# Designing a minibinder against a Bacteroidota thioredoxin family protein

The target was a thioredoxin family protein from Bacteroidota, possibly a single domain of it.

Target sequence: MKKTVYILMLLFFTGISLKAQSNIAPLADKAALETAVKNNEKAVVICAAEWCEYCKAFLPKVEKIISDHENVKFFRINYDENVGLFQAEGIEATPTVKLYKNGLKTNEMVIIETAPLQEKLRDF

Starting binder sequence: QEKYTPKQLKIVKQFRKHFVKEIEKIEKDEKLSEEEKEEKAAEALEDALKVFPGNKLRKKFLQSLKEKEPENKYIKKALEKREAQ

A model of the two together, with the target as the first chain:
Amino acid sequence: MKKTVYILMLLFFTGISLKAQSNIAPLADKAALETAVKNNEKAVVICAAEWCEYCKAFLPKVEKIISDHENVKFFRINYDENVGLFQAEGIEATPTVKLYKNGLKTNEMVIIETAPLQEKLRDF
Amino acid sequence: QEKYTPKQLKIVKQFRKHFVKEIEKIEKDEKLSEEEKEEKAAEALEDALKVFPGNKLRKKFLQSLKEKEPENKYIKKALEKREAQ
Repeated sequence: MKKTVYILMLLFFTGISLKAQSNIAPLADKAALETAVKNNEKAVVICAAEWCEYCKAFLPKVEKIISDHENVKFFRINYDENVGLFQAEGIEATPTVKLYKNGLKTNEMVIIETAPLQEKLRDF
Repeated sequence: QEKYTPKQLKIVKQFRKHFVKEIEKIEKDEKLSEEEKEEKAAEALEDALKVFPGNKLRKKFLQSLKEKEPENKYIKKALEKREAQ
């Protein structure tokens, strides 16, 4: 009885966490990025850093617009775990947003508001 | 030595304009004392610098504030606090 209650409480608690889960899927590394943009016709990749306050303000704004773009898959990749990739890609500021269509980068923008992204996605 | 591309300068300009707007909000906040405004401006400067993972654009951003905002007392004070460390 006690063990069953603990298991149900853990499952309930993890279920709540899943409901709060971000619709911007994290990418661990370059290989994950390449797979993500290859496997999705239209992808948005947000290049960010955990310590970046502008990124912390920007990402929730992106979450709010995802449902307006059902045919677009949204990802994020973190600078702290991918320093070499960010340097090789020439990412000099965060947040940087990259748009990929059929695995090819079509746009790159350094932005802190979603309006420029939404404008690009209108004809994407 | 310090060669900057047009793209790099546009990035610095965008973030400088945003930072100045944040300073204007602090300045207009009637609930804050002058000391609190100076503290919040210093915090805002440190937050703004975190957008640049490398030192190159951070240095250019700081220089651009000195060049483009020489008479803004809150920006001037924030830069002085940073240099005094």

Every structure and change in binding described here was predicted by computation, and none was measured.

## The binder's first helix and central loop

We began with F19→M, K50→R and F52→N in the binder, which together ranked far lower than the starting design. F19 had grazed the target's Y54, K50 had rested against W51, and F52 had covered A93. The variant could not be placed reliably on the target, so we had no new contacts to inspect and could not single out a mutation.

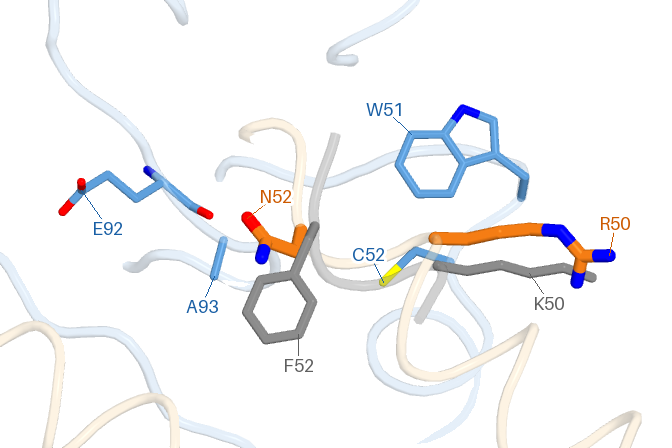
K50→R and F52→N near the target's W51, C52, E92 and A93, with old side chains in gray, new ones in orange and target residues in blue. The close-ups each come from a single predicted structure, whose polar contacts are dashed; the text counts only contacts that most of the models share.

The second step combined Q8→A, D47→N and L57→R, and computed binding went sharply down. In the parent, Q8 hydrogen-bonded to the target's E92, L57 leaned on that same glutamate, and D47 sat beside the like-charged E53. Disturbing both partners of E92 may have been costly, but the variant's position was too uncertain to tell.

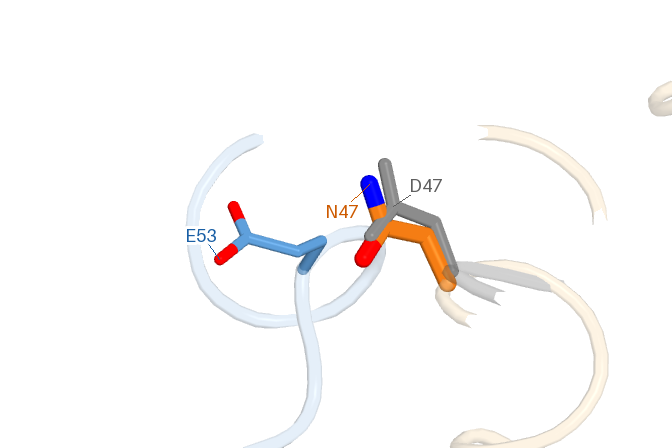
D47→N beside the target's E53.

Next came P53→L, in the loop after the binder's second helix, and the modelled interaction got much stronger. Proline had touched the target's Y79 and E92. Leucine kept both, reached W51, I91 and T94 as well, and formed a backbone hydrogen bond with E92, although the binder's F52 lost its contact with A93.

There were two plausible reasons. Leucine extends farther into this largely hydrophobic patch, and it has the backbone NH that proline lacks. This design became the parent.

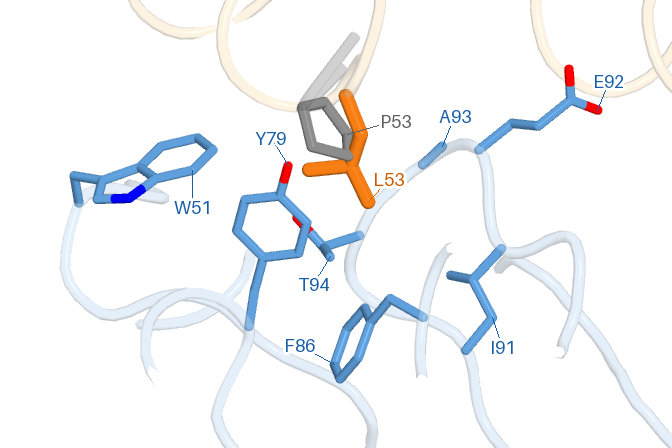
P53→L among the target's W51, Y79, F86, I91, E92, A93 and T94.

Q8→G, on the first helix, was computed to be strongly unfavorable. Glycine removed the side chain that had lain along the target's E92 and hydrogen-bonded to it, and no dependable complex emerged. Glycine also tends to destabilize helices, so the cost may have gone beyond that contact.

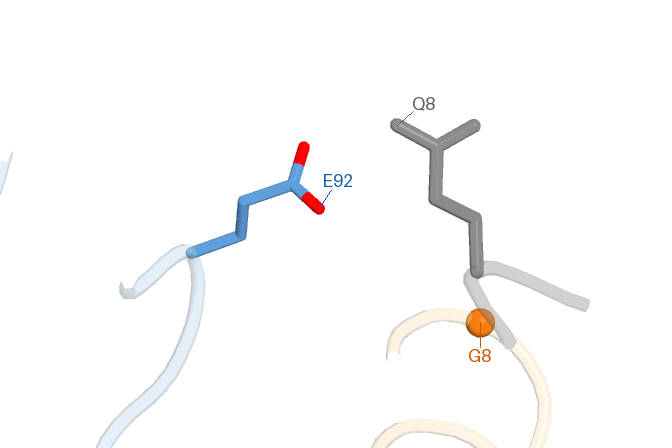
Q8→G near the target's E92, with the variant overlaid on the parent's pose.

With Q8→R, Q14→H and V51→F, the design ranked far below the parent. Q14 had hydrogen-bonded to the backbone of the target's V110, while V51 had sat against Y54 and paired its backbone with T94. Arginine might seem a natural partner for E92, but this combination had no trustworthy placement in which to look for a salt bridge.

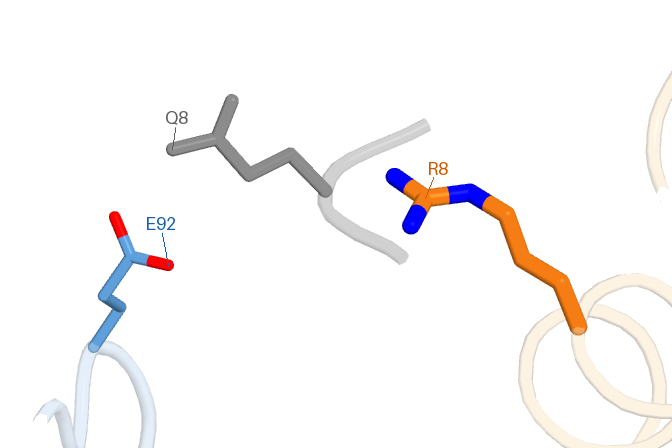
Q8→R near the target's E92, shown on the parent's pose.

For Q8→H, Q14→A and D47→K, predicted binding fell steeply. Lysine offered a charge opposite to the target's E53, but the same step replaced the glutamines that bonded to E92 and the V110 backbone. The binding mode was unresolved, leaving each mutation's share unknown.

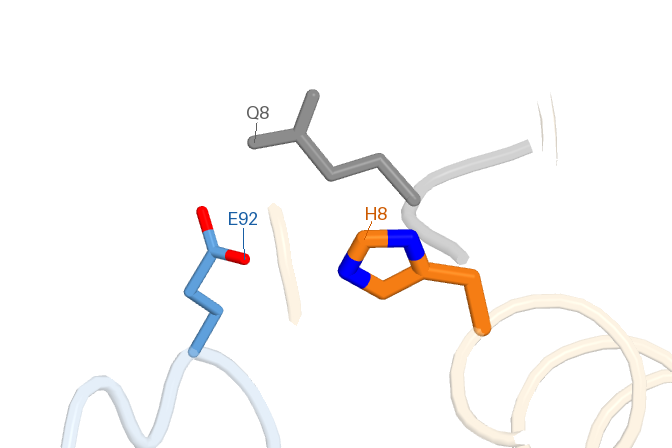
Q8→H near the target's E92, superimposed on the parent's pose.

## Around the target's W51, Y54 and Y79

The binder's L53→N made the modelled interaction much weaker. Asparagine kept the backbone bond to the target's E92 and added hydrogen bonds to Y79 and the I91 backbone. However, it gave up leucine's packing against W51, I91 and T94. Elsewhere, the binder's F15 gained contact with A93, and K7 lost its salt bridge to E108.

The extra hydrogen bonds had not paid for those losses. Hydrophobic filling was probably worth more here, since polar groups must shed water before they can pair up.

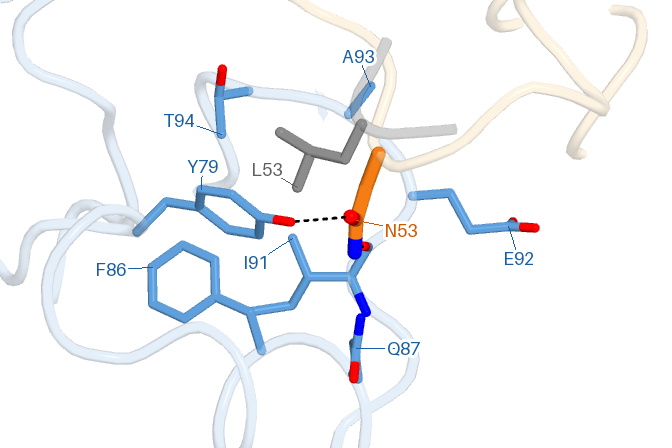
L53→N among the target's Y79, F86, Q87, I91, E92, A93 and T94.

Computed binding also dropped far with V51→Q, at the end of the binder's second helix. Valine had fitted against the target's Y54 while its backbone bonded to T94, and the variant found no convincing position. A longer, polar side chain may have been hard to accommodate where the two backbones came so close.

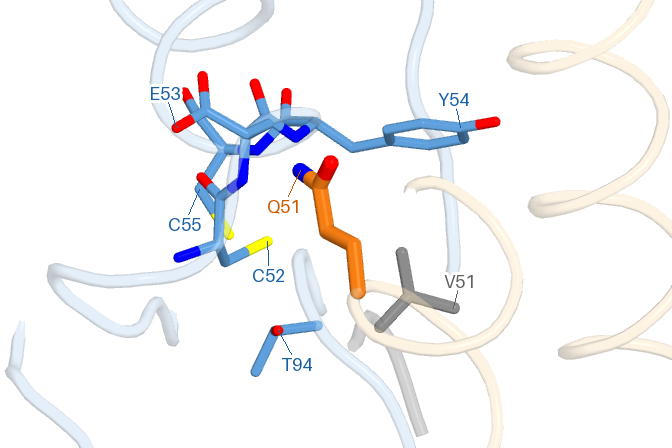
V51→Q near the target's C52, E53, Y54, C55 and T94, overlaid on the parent's pose.

Step nine introduced F15→Y, K50→R and L53→F, and it ranked much lower. F15 had lain against the target's Y54, V110 and I112, K50 against W51, and L53 in the patch around Y79. Each replacement preserved something of the original chemistry but added bulk. Crowding was a possible explanation, though without a credible complex it remained a guess.

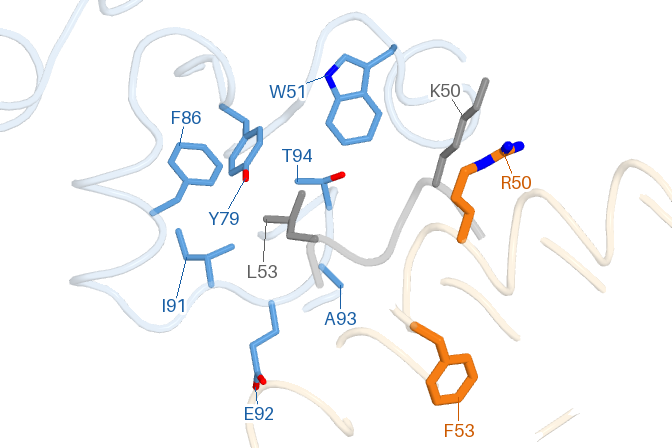
L53→F and K50→R on the parent's pose, near the target's W51, Y79, I91, E92 and T94.

## Along the target's V110 to I112

Q14→L, H18→Q and V51→A were together computed to be favorable. The binder's position 14 traded its hydrogen bond to the V110 backbone for nonpolar contact with the target's V110, I111 and I112. Q18 touched Y54 and I112 as histidine had, and A51 preserved both the Y54 contact and the T94 backbone bond. The binder's F15 lost I112, while it and L53 both picked up A93.

Leucine looked well suited to that hydrophobic stretch, but this step alone could not assign the credit. All three mutations were carried into the new parent.

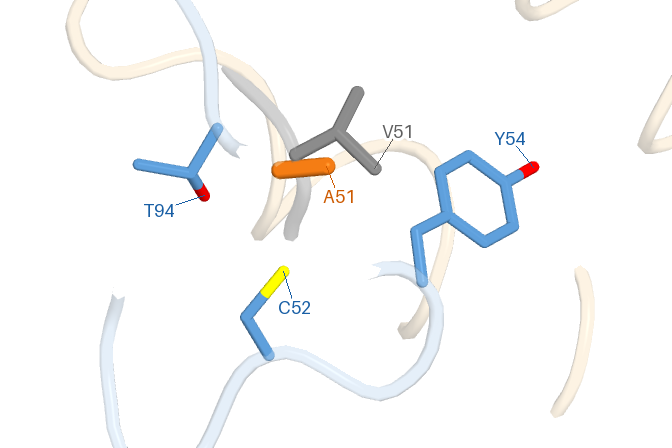
V51→A beside the target's C52, Y54 and T94.

L14→A then sent computed binding far down. Alanine made no lasting contact where leucine had spanned the target's V110, I111 and I112. Being nonpolar was apparently not enough, and the side chain also needed reach.

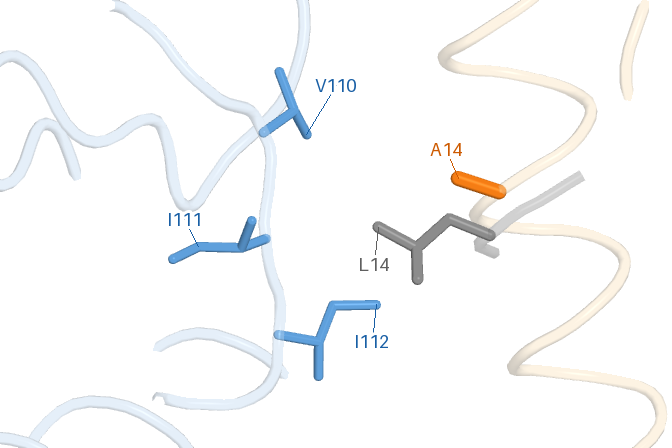
L14→A opposite the target's V110, I111 and I112.

The combination of Q8→I, F19→M and A51→I ranked well below the parent, by a large margin. It removed the amide that bonded to the target's E92, altered a marginal contact with Y54, and put a branched side chain next to the T94 backbone bond. The complex was too uncertain to show which mattered.

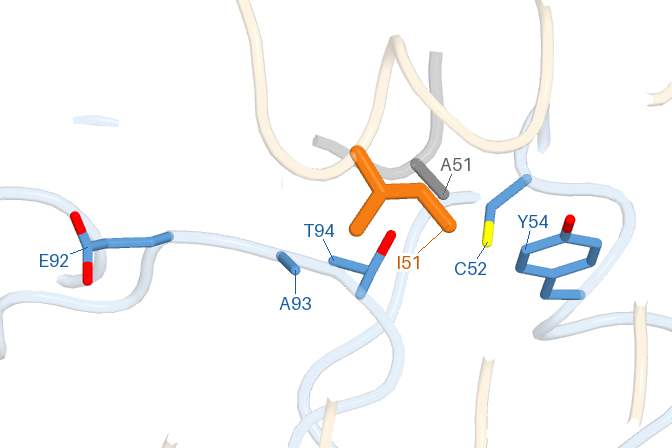
A51→I near the target's C52, Y54, E92, A93 and T94, laid over the parent's pose.

## The outer surface and the rim of the interface

With K28→A, K31→S and R82→Y, predicted binding stayed about level. These binder positions, in the first helix, the following loop and the fourth helix, did not engage the target before or after. That probably explained why removing their positive charges mattered so little. The parent was retained.

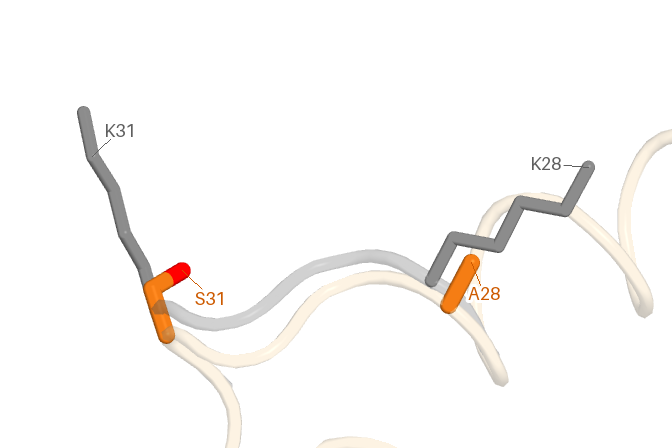
K28→A and K31→S, with no target residue near enough to be drawn.

L14→E, D47→R and L53→I left the modelled interaction far weaker. Glutamate lost the target's V110 to I112 stretch, while arginine still touched E53 without forming a salt bridge. Isoleucine kept Y79, I91 and E92, including the backbone bond, and reached F86, but let go of W51, A93 and T94.

The binder's K7 gained a hydrogen bond to the G90 backbone, the backbone of K50 gained one to W51, and Q18 left Y54. The lost hydrophobic contacts probably outweighed the additions, although no mutation was isolated.

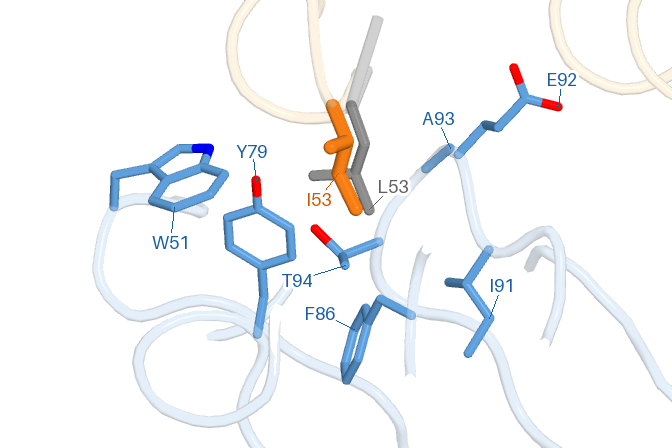
L53→I among the target's W51, Y79, F86, I91, E92, A93 and T94.

F19→Y, D47→Q and A51→R proved highly unfavorable in the computation. The old residues had lain near the target's Y54 and E53, with A51 also bonded to the T94 backbone, and the variant could not be positioned with confidence. Trouble from a long arginine at 51 would fit the earlier glutamine result, but the other mutations could have contributed.

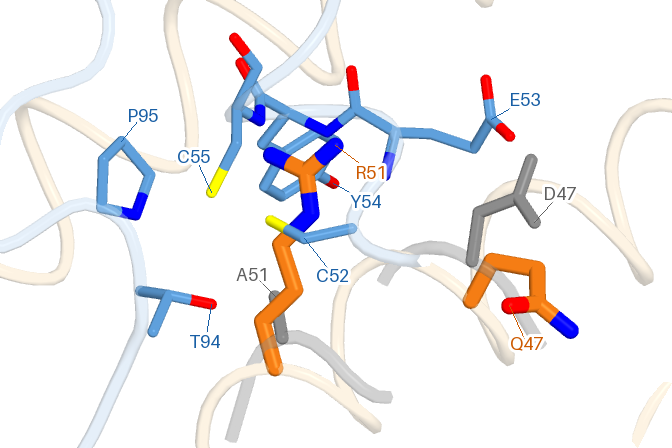
A51→R and D47→Q on the parent's pose, near the target's C52, E53, Y54, C55, T94 and P95.

D47→N by itself ranked about even with the parent. Asparagine still touched the target's E53 and removed the pairing of like charges, so that repulsion had apparently cost little, perhaps because water screened it. The mutation was not kept.

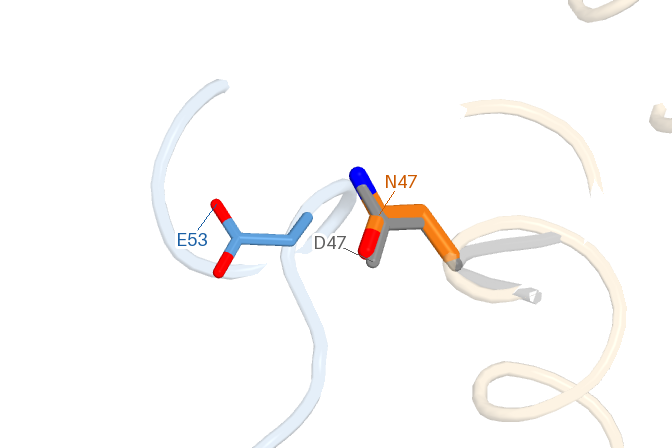
D47→N next to the target's E53.

## The face of the first helix

L14→Q restored the binder's original residue, and computed binding went down heavily. Glutamine neither covered the target's V110 to I112 nor recovered its old hydrogen bond. The binder shifted, with A51 losing Y54 and L53 losing A93. In this background, leucine seemed to help hold the whole interface in place.

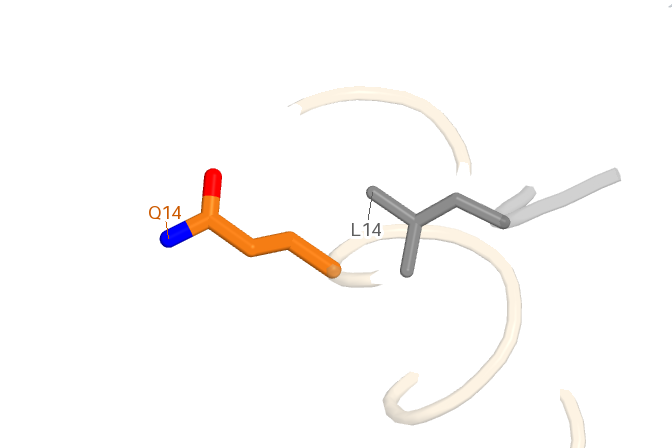
L14→Q, with the parent overlaid on the variant's pose and no target residue close enough to be drawn.

L14→R, F19→Y and F52→M ranked far lower than the parent. Arginine lost leucine's hydrophobic contacts, and methionine lost F52's faint touch on the target's E92 and A93. The binder moved, and Y19 met the target's I16, far along the chain from Y54. Losing L14 was a likely contributor, given the single mutations there.

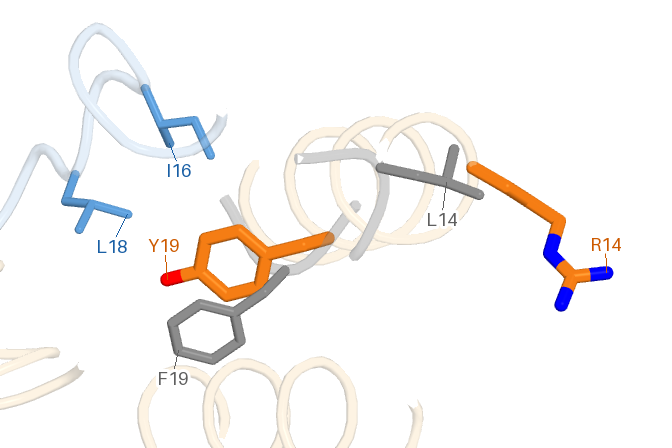
L14→R and F19→Y near the target's I16 and L18, with the parent overlaid on the variant's pose.

## What this target wants from a binder

The best design came from step ten and carried Q14→L, H18→Q, V51→A and P53→L. It ranked far higher than the start, and its interface was predicted with confidence.

Final binder sequence: QEKYTPKQLKIVKLFRKQFVKEIEKIEKDEKLSEEEKEEKAAEALEDALKAFLGNKLRKKFLQSLKEKEPENKYIKKALEKREAQ

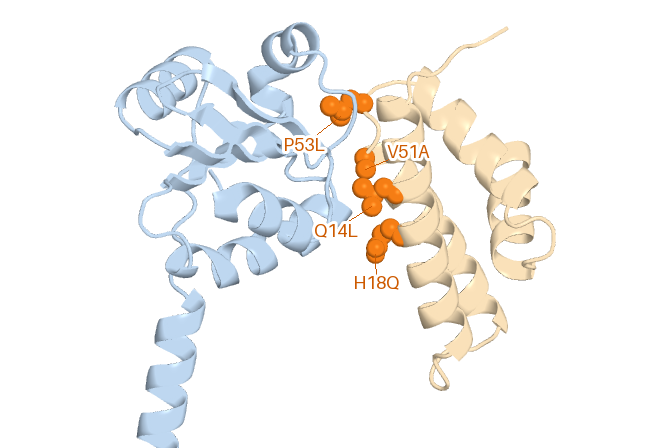
The whole final complex, with the target in pale blue, the binder in pale orange and side chains that differ from the start as orange spheres.

The predictions favored two leucine anchors on the binder. L53 filled the patch formed by the target's W51, Y79 and I91 to T94, and made a backbone bond to E92. L14 covered V110 to I112. Between them, the binder's F15, Q18, A48 and A51 gathered around the target's Y54. Position 51 did best with a small nonpolar residue, alanine or valine, whose backbone bonded to T94.

The predictions also favored keeping the binder's Q8 against the target's E92, although only glycine was tried there alone. Other contacts came from K7 with the target's E108, I11 with V110, K50 with W51 and L57 with E92, none of them tested in isolation.

What the predictions argued against was shortening L14, making either anchor polar, returning to proline at 53, or putting a long side chain at 51. Neutralizing D47 or changing the distant surface positions brought no computed gain.